# Fitting a minibinder to a DUF386 domain-containing protein

The target, a DUF386 domain-containing protein from the PVC group, offers a site where acidic and basic side chains lie among nonpolar groups and exposed backbone. The chemical problem is to cover that surface while compensating its polar groups for the water they lose.

Target sequence: MVTDSLTNAKMYYGLGERIAKALQYLQEHDGTRLPLGKTPIDGDQIFALVQDNTTKPKAEGVWEAHRKYIDVQFVAAGVEQMGWAKVDTLTVKKPYDADADYALFDGSGDFLTVSAGSFTIFFPQDGHIPGVAVNDQPSAVRKIVVKVAVD

Starting minibinder, 70 residues: QKLKFKNMTKKEFKKLGREVMNKVMDETGKQYSQMYELDDKLDEMYEEYKKNGGEITFEEMKEELEKELQ

Predicted starting complex, target first:
């Protein structure tokens, strides 16, 4: 798992060409002005999901992980908490669904606050809970989730 | 679209539902917080689809998904 300000994005280009392209896309566009919805960056290998969401109480979140895509989750406006745990410390709740690219888990982990201008990278070994309300007080957030194909 | 999608398998129905959800997101910017929530909703919609004779329009699916996100 990586979490940092987008101003430091160049430090992470070495993680892979597709991750570098995802970070460069976020650097080259004003996330508050991107069109809502799904935008291809490189076919189905890299695409952005631009979302206007409301954060939810921590108790409503469920641990998840993906296998086909890496998540580059950027907060363009607002703030949310994101849960993180290594998947190998979690217990499978729902087995991996290859069509929807997720599995669900039970367990515990750490929660970090991610504010506007910051991103988090979740790899397949990273169990996570996105969109958690700070202090259990729901608030509006604009997110850009860049999905980066593993293979 | 006014066309009816008839006699879809669960996999086909859910694939269409994810495409419809992309349209909802393009128009409203709203999405489920986590993918499993959409997946569970699509499972529920598929059972109702089978119960009601196995036909649905794109617009009917879109309206049903939009209700959940209001």

All structures and binding outcomes here are computed rather than measured. Each trial mutates the baseline, meaning the best design so far, and is compared with it.

## Trial 1: Asp26 to Glu, Glu37 to Pro

Mutating Asp26 to Glu in helix 1 and Glu37 to Pro in helix 2 gives a large predicted loss. In the baseline, Asp26 hydrogen-bonds to the backbone of target Lys38, and Glu37 pairs with target Lys56. The variant cannot be placed reliably, so helix disruption by proline is only a guess.

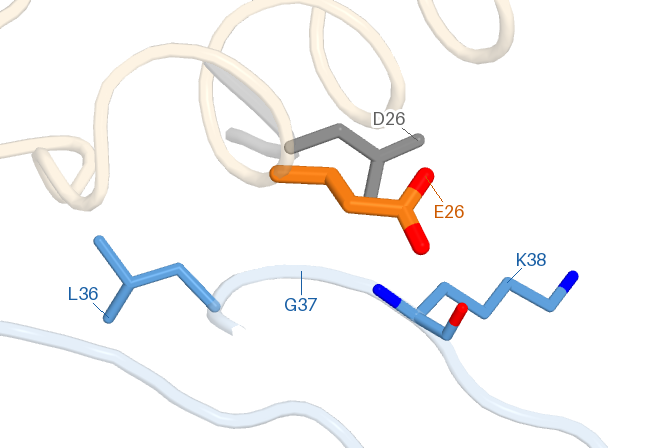
Asp26 to Glu, laid onto the earlier pose, near target Leu36, Gly37 and Lys38, with the old side chain gray, the new orange and target residues blue. These views use one predicted model apiece and draw its polar contacts as dashes; some don't hold up in repeat predictions, and the text doesn't count them.

## Trial 2: Lys11 to Val, Met25 to His

With Lys11 to Val and Met25 to His, both in helix 1, predicted affinity falls. Valine gives up a salt bridge to target Asp99. Histidine still rests on target Gly37, reaches Leu49 and hydrogen-bonds to the Val50 backbone. The lost charge pair, or the cost of covering a polar ring, may outweigh these additions.

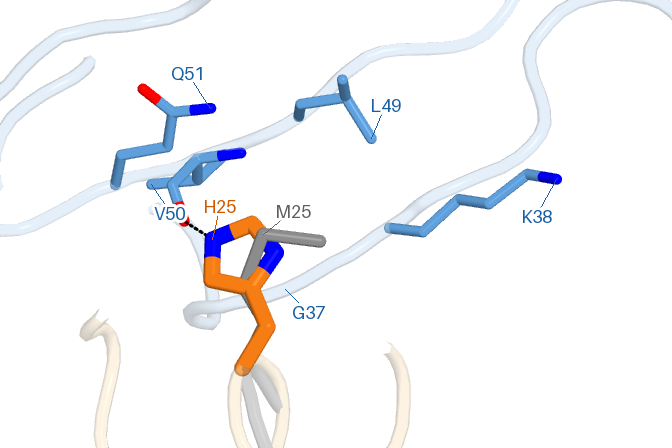
Met25 to His beside target Gly37, Leu49 and Val50.

## Trial 3: Met35 to Ala, Tyr36 to His

Changing Met35 to Ala and Tyr36 to His in helix 2 makes the design more likely to bind, by the model. Ala35 stays against target Tyr102 and gains a backbone hydrogen bond to Glu64. Like the tyrosine, His36 lies on target Val62, Tyr102 and Leu104, and binder Gln34 now packs against Val62 too. Smaller side chains may let the helix settle closer. Both mutations carry forward.

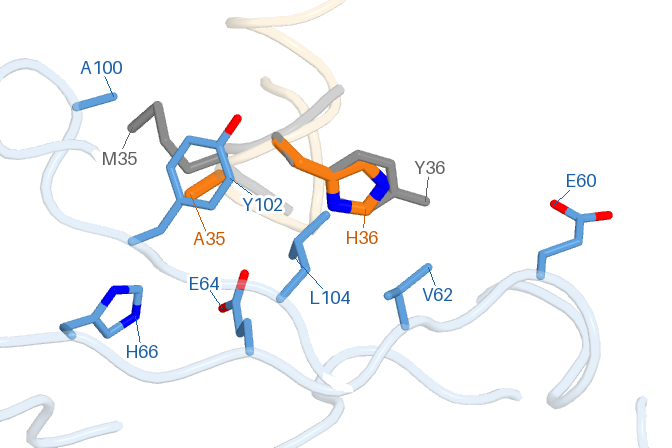
Met35 to Ala and Tyr36 to His among target Val62, Glu64, Tyr102 and Leu104.

## Trial 4: Lys11 to Trp, Met25 to Asn

Lys11 to Trp with Met25 to Asn brings a predicted loss. Tryptophan hydrogen-bonds to target Asp99, which the lysine only grazes in this baseline. However, methionine now spans target Gly37 and Leu49, and asparagine reaches only Gly37. The reduced nonpolar packing is a plausible cause.

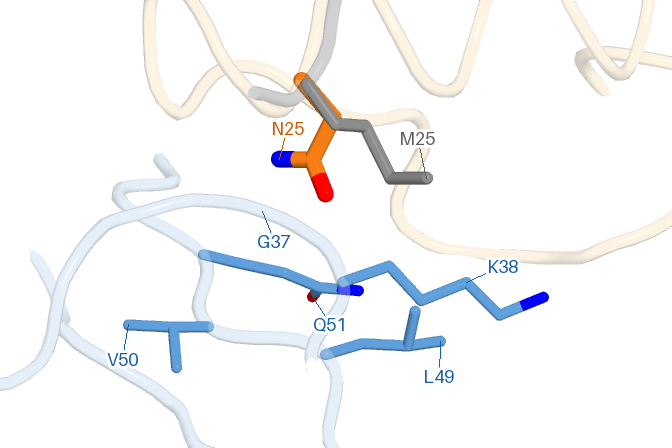
Met25 to Asn near target Gly37 and Leu49.

## Trial 5: Met25 to Arg, Asp40 to Glu

After Met25 to Arg and Asp40 to Glu, the design is less likely to bind, by the model. Arginine keeps target Gly37 but loses Leu49, perhaps because a charged group suits that patch poorly. In helix 2, position 40 loses its faint contact with target Lys94, and elsewhere the backbone of binder Gln31 releases target Asn53.

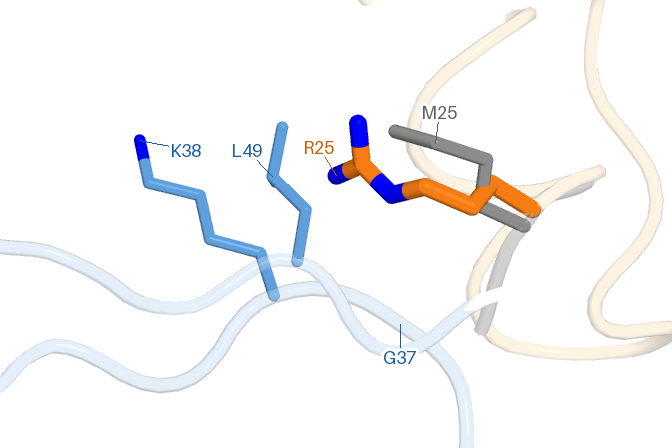
Met25 to Arg with target Gly37, Lys38 and Leu49.

## Trial 6: Leu3 to Lys, Asn22 to Asp, Gln31 to Gly

Together, Leu3 to Lys, Asn22 to Asp and Gln31 to Gly yield a predicted gain. In helix 1, Asp22 turns a marginal contact with target Lys38 into a salt bridge. In the following loop, Gly31 keeps the backbone hydrogen bond to target Asn53 but leaves Gln51, which binder Met25 now meets. Binder Gln34 loses its packing on target Val62, and position 3 has no lasting contact either way. The salt bridge is the likeliest contributor, though it is not isolated. All three mutations enter the baseline.

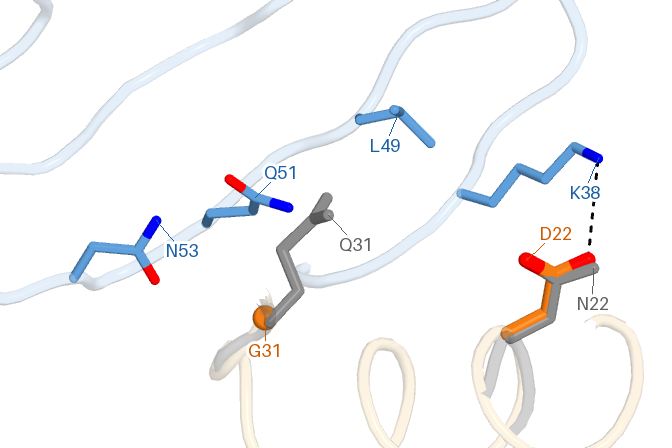
Gln31 to Gly and Asn22 to Asp near target Lys38, Gln51 and Asn53.

## Trial 7: Met25 to Leu, Glu68 to Ala

With Met25 to Leu and Glu68 to Ala, predicted affinity rises. Methionine in this baseline packs only against target Gln51, whereas leucine covers Gly37 and Leu49 as well, suggesting that its branched shape fits better. Binder Arg18 also settles against target Asp99. Position 68, in helix 3, makes no persistent contact before or after. Both mutations are kept.

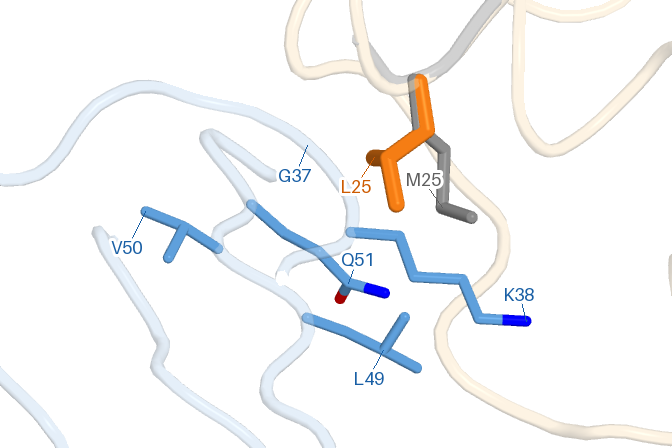
Met25 to Leu with target Gly37, Leu49 and Gln51.

## Trial 8: Lys11 to Tyr, Asp22 to Gln

Mutating Lys11 to Tyr and Asp22 to Gln produces a predicted loss. Tyrosine packs against target Asp99, which lysine only brushes, but binder Arg18 loses its own contact there. Gln22 still lies against target Lys38 without the salt bridge, suggesting that charge matters beyond mere contact.

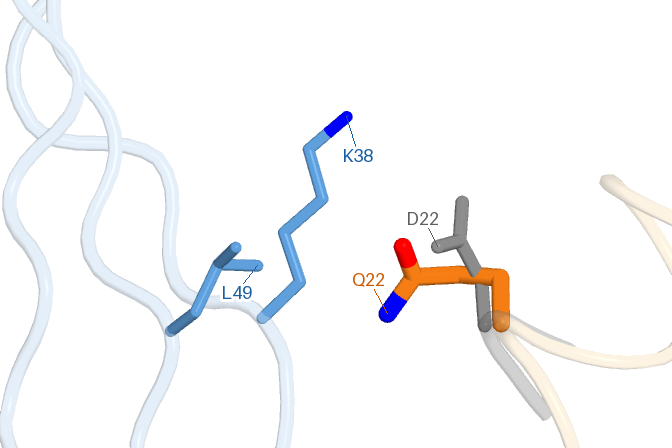
Asp22 to Gln beside target Lys38 and Leu49.

## Trial 9: Leu25 to Gln, Ala35 to Met, Glu37 to Ala

On combining Leu25 to Gln, Ala35 to Met and Glu37 to Ala, predicted affinity falls sharply. Gln25 trades leucine's packing for a hydrogen bond to target Gln51, and Ala37 forfeits the salt bridge to target Lys56. Met35 keeps its backbone hydrogen bond and adds packing on target Glu64 and His66, apparently too little to compensate.

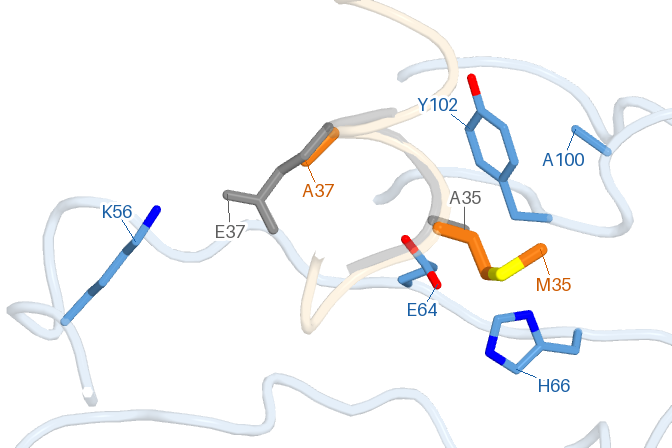
Ala35 to Met and Glu37 to Ala near target Lys56, Glu64, His66 and Tyr102.

## Trial 10: Asp22 to Arg, Asp26 to Glu

Asp22 to Arg with Asp26 to Glu leaves the design far less likely to bind, by the model. Arginine puts a positive charge beside target Lys38, presumably replacing attraction with repulsion. The longer Glu26 misses the hydrogen bond to that lysine's backbone, and binder Leu25 comes off target Leu49.

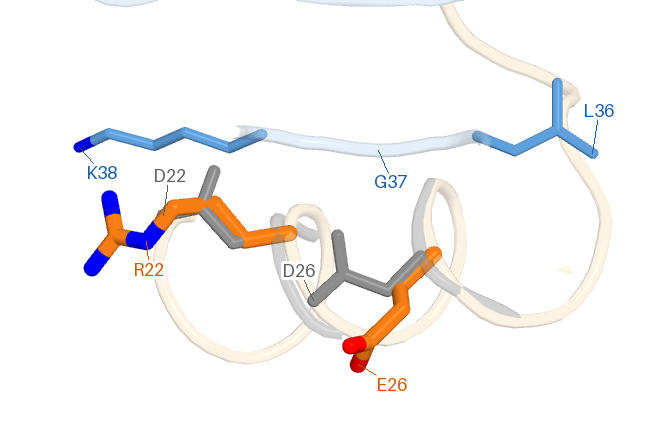
Asp26 to Glu and Asp22 to Arg with target Leu36, Gly37 and Lys38.

## Trial 11: Tyr32 to Thr, Ser33 to Thr

The loop mutations Tyr32 to Thr and Ser33 to Thr leave predicted affinity about unchanged. Both original residues merely skim the target. Thr32 does likewise, while Thr33 packs against target Pro130 without evident benefit. The baseline stands.

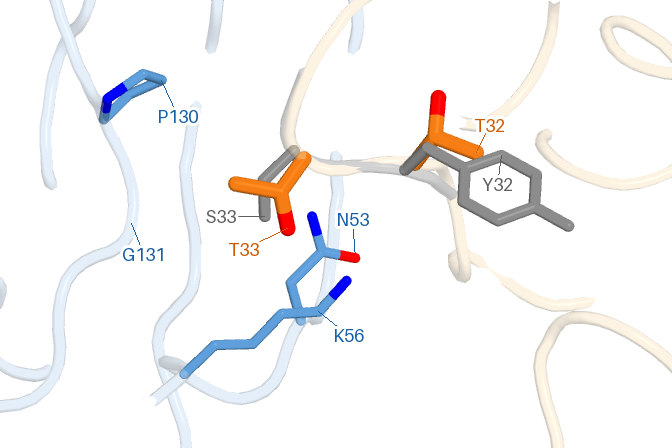
Ser33 to Thr and Tyr32 to Thr near target Asn53 and Pro130.

## Trial 12: Asp22 to Glu, Asp26 to Gly

With Asp22 to Glu and Asp26 to Gly, the design is about as likely to bind, by the model. Glu22 preserves the salt bridge to target Lys38 and adds packing, while Gly26 loses the hydrogen bond to its backbone. Either that bond is dispensable or the effects cancel. Neither mutation is adopted.

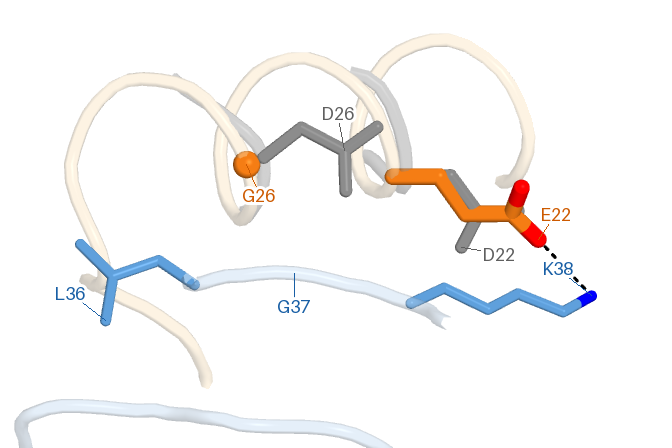
Asp26 to Gly and Asp22 to Glu beside target Leu36, Gly37 and Lys38.

## Trial 13: Tyr32 to His, Asp39 to Gln

Tyr32 to His and Asp39 to Gln give a large predicted loss. Asp39, in helix 2, forms a salt bridge with target Lys94 and both hydrogen-bonds to and packs against Tyr102. Glutamine hardly reaches either. Position 32 remains peripheral, so losing the aspartate probably dominates, even though its charge sits near target Asp97.

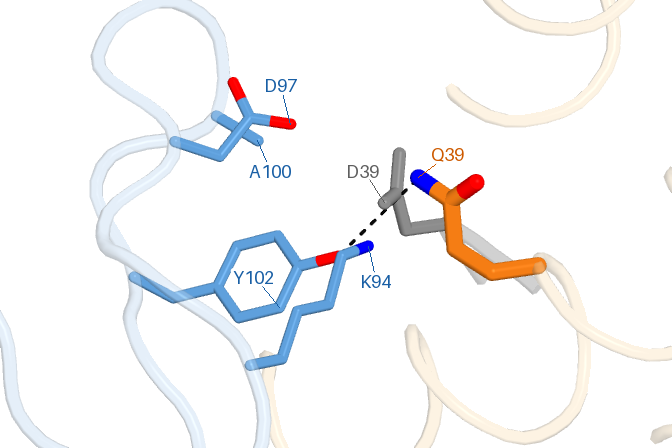
Asp39 to Gln among target Lys94, Asp97 and Tyr102.

## Trial 14: Gly29 to Ile, Gln34 to Asn

With Gly29 to Ile and Gln34 to Asn in the loop, predicted affinity falls steeply. In the baseline, Gly29 bonds backbone to backbone with target Asp52, while Gln34 hydrogen-bonds to the backbone of target Val62 and lies against Glu64 and Pro130. No dependable pose emerges for the variant. Isoleucine may strain the loop, or asparagine may be too short.

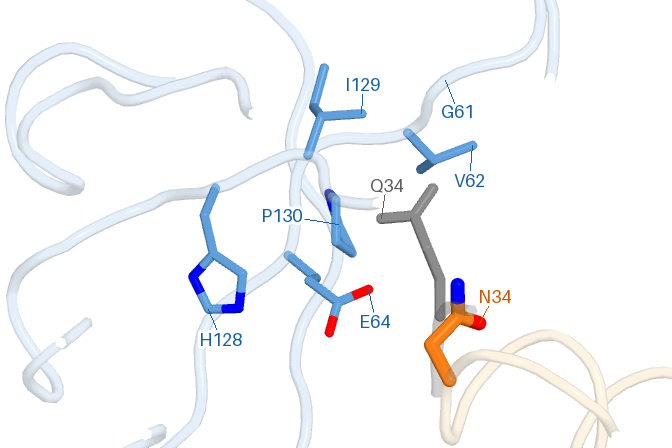
Gln34 to Asn near target Val62, Glu64 and Pro130.

## Trial 15: Arg18 to Tyr, Asp39 to Ser

Changing Arg18 to Tyr and Asp39 to Ser results in a predicted loss. In helix 1, Tyr18 gives up arginine's packing on target Asp99. Serine retains the hydrogen bond and packing with target Tyr102 but cannot form the salt bridge to Lys94. Either lost contact could be responsible.

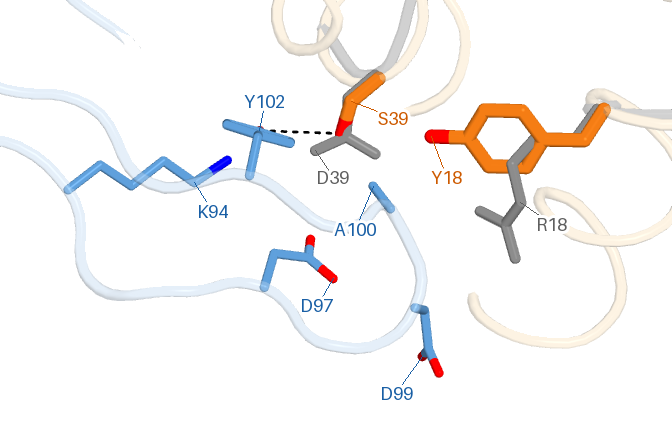
Asp39 to Ser and Arg18 to Tyr with target Lys94, Asp99 and Tyr102.

## Trial 16: Gln34 to Ile, Ala35 to Ile, Asp39 to Trp

Gln34 to Ile, Ala35 to Ile and Asp39 to Trp make binding far less likely, by the model. Tryptophan lies against target Ala100 and Tyr102, but the polar bonds from these positions vanish. The binder shifts, separating its Asp22 from target Lys38 and its Leu25 from target Gly37 and Leu49. The added bulk may prevent the original seating.

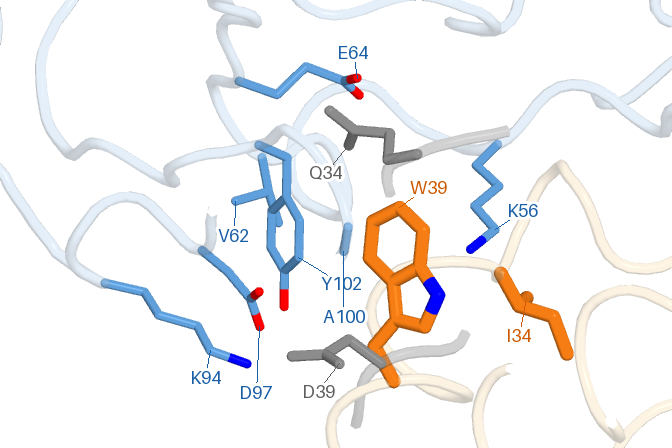
Asp39 to Trp and Gln34 to Ile among target Val62, Glu64, Lys94 and Tyr102.

## Trial 17: Asp22 to Leu, Ala35 to Met, Asp39 to Ser

Combining Asp22 to Leu, Ala35 to Met and Asp39 to Ser brings a large predicted loss. The salt bridges to target Lys38 and Lys94 disappear, as does the backbone bond from position 35 to target Glu64. The binder adopts a different pose, suggesting that its acids help set its orientation.

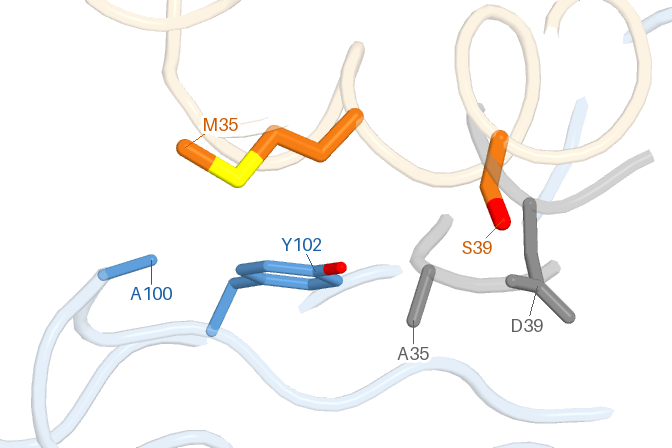
Ala35 to Met and Asp39 to Ser near target Ala100 and Tyr102, with the old binder laid onto the new pose.

## Trial 18: Asp22 to Ile, Ala35 to Tyr

With Asp22 to Ile and Ala35 to Tyr, predicted affinity falls a long way. Isoleucine abandons target Lys38, while Tyr35 packs against target Ala100 and Tyr102 but loses the backbone bond to Glu64. The pose shifts and binder Leu25 leaves target Gly37 and Leu49. A new salt bridge from binder Arg18 to target Asp97 does not appear to compensate.

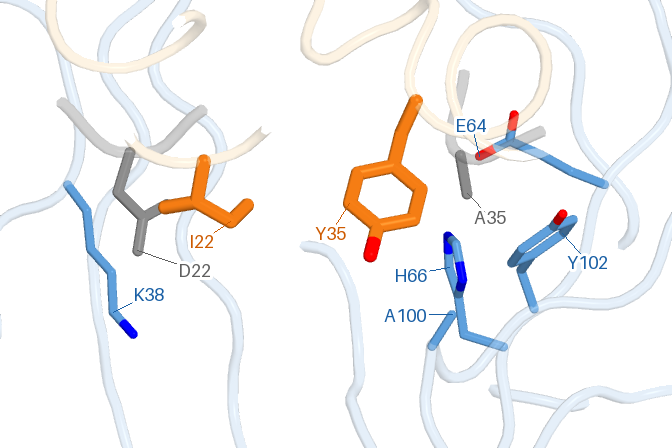
Ala35 to Tyr and Asp22 to Ile with target Lys38, Glu64, Ala100 and Tyr102.

## The final design and what the target wants

The best design is the one from trial 7: QKKKFKNMTKKEFKKLGREVMDKVLDETGKGYSQAHELDDKLDEMYEEYKKNGGEITFEEMKEELEKALQ

It carries Leu3 to Lys, Asn22 to Asp, Met25 to Leu, Gln31 to Gly, Met35 to Ala, Tyr36 to His and Glu68 to Ala. Its interface is confidently modelled, with a large predicted gain over the start.

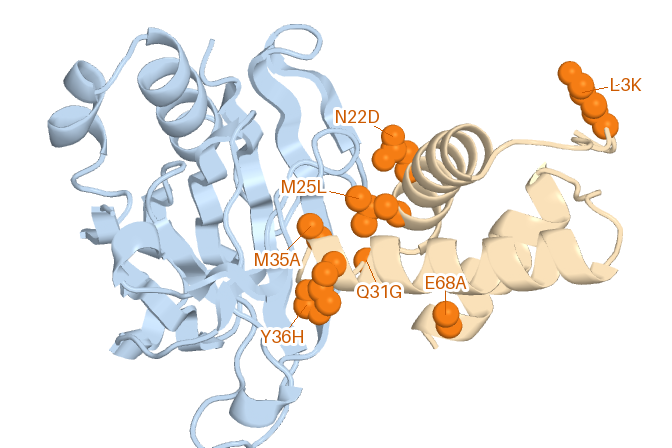
The final complex, with the target pale blue, the binder pale orange and side chains that differ from the start as orange spheres.

The predictions favor acidic side chains facing the target's lysines: Asp or Glu at binder position 22 for Lys38, Glu at 37 for Lys56, and Asp at 39 for Lys94 and nearby Tyr102. They favor nonpolar leucine at 25 over target Gly37, Leu49 and Gln51, and a small alanine at 35 with histidine at 36 against target Tyr102. In the binder's loop, they favor keeping Gly29, Gly31 and Gln34, which hydrogen-bond to target Asp52, Asn53 and Val62, respectively.

The predictions disfavor a neutral or positive residue at 22, polar residues at 25, bulk at 35 and loss of the acid at 37 or 39. Glutamate at 26 is suspect, although glycine is tolerated there alongside Glu22, and replacing Lys11 shows no benefit. Because every trial combines mutations, each of these preferences is an inference from the overall pattern.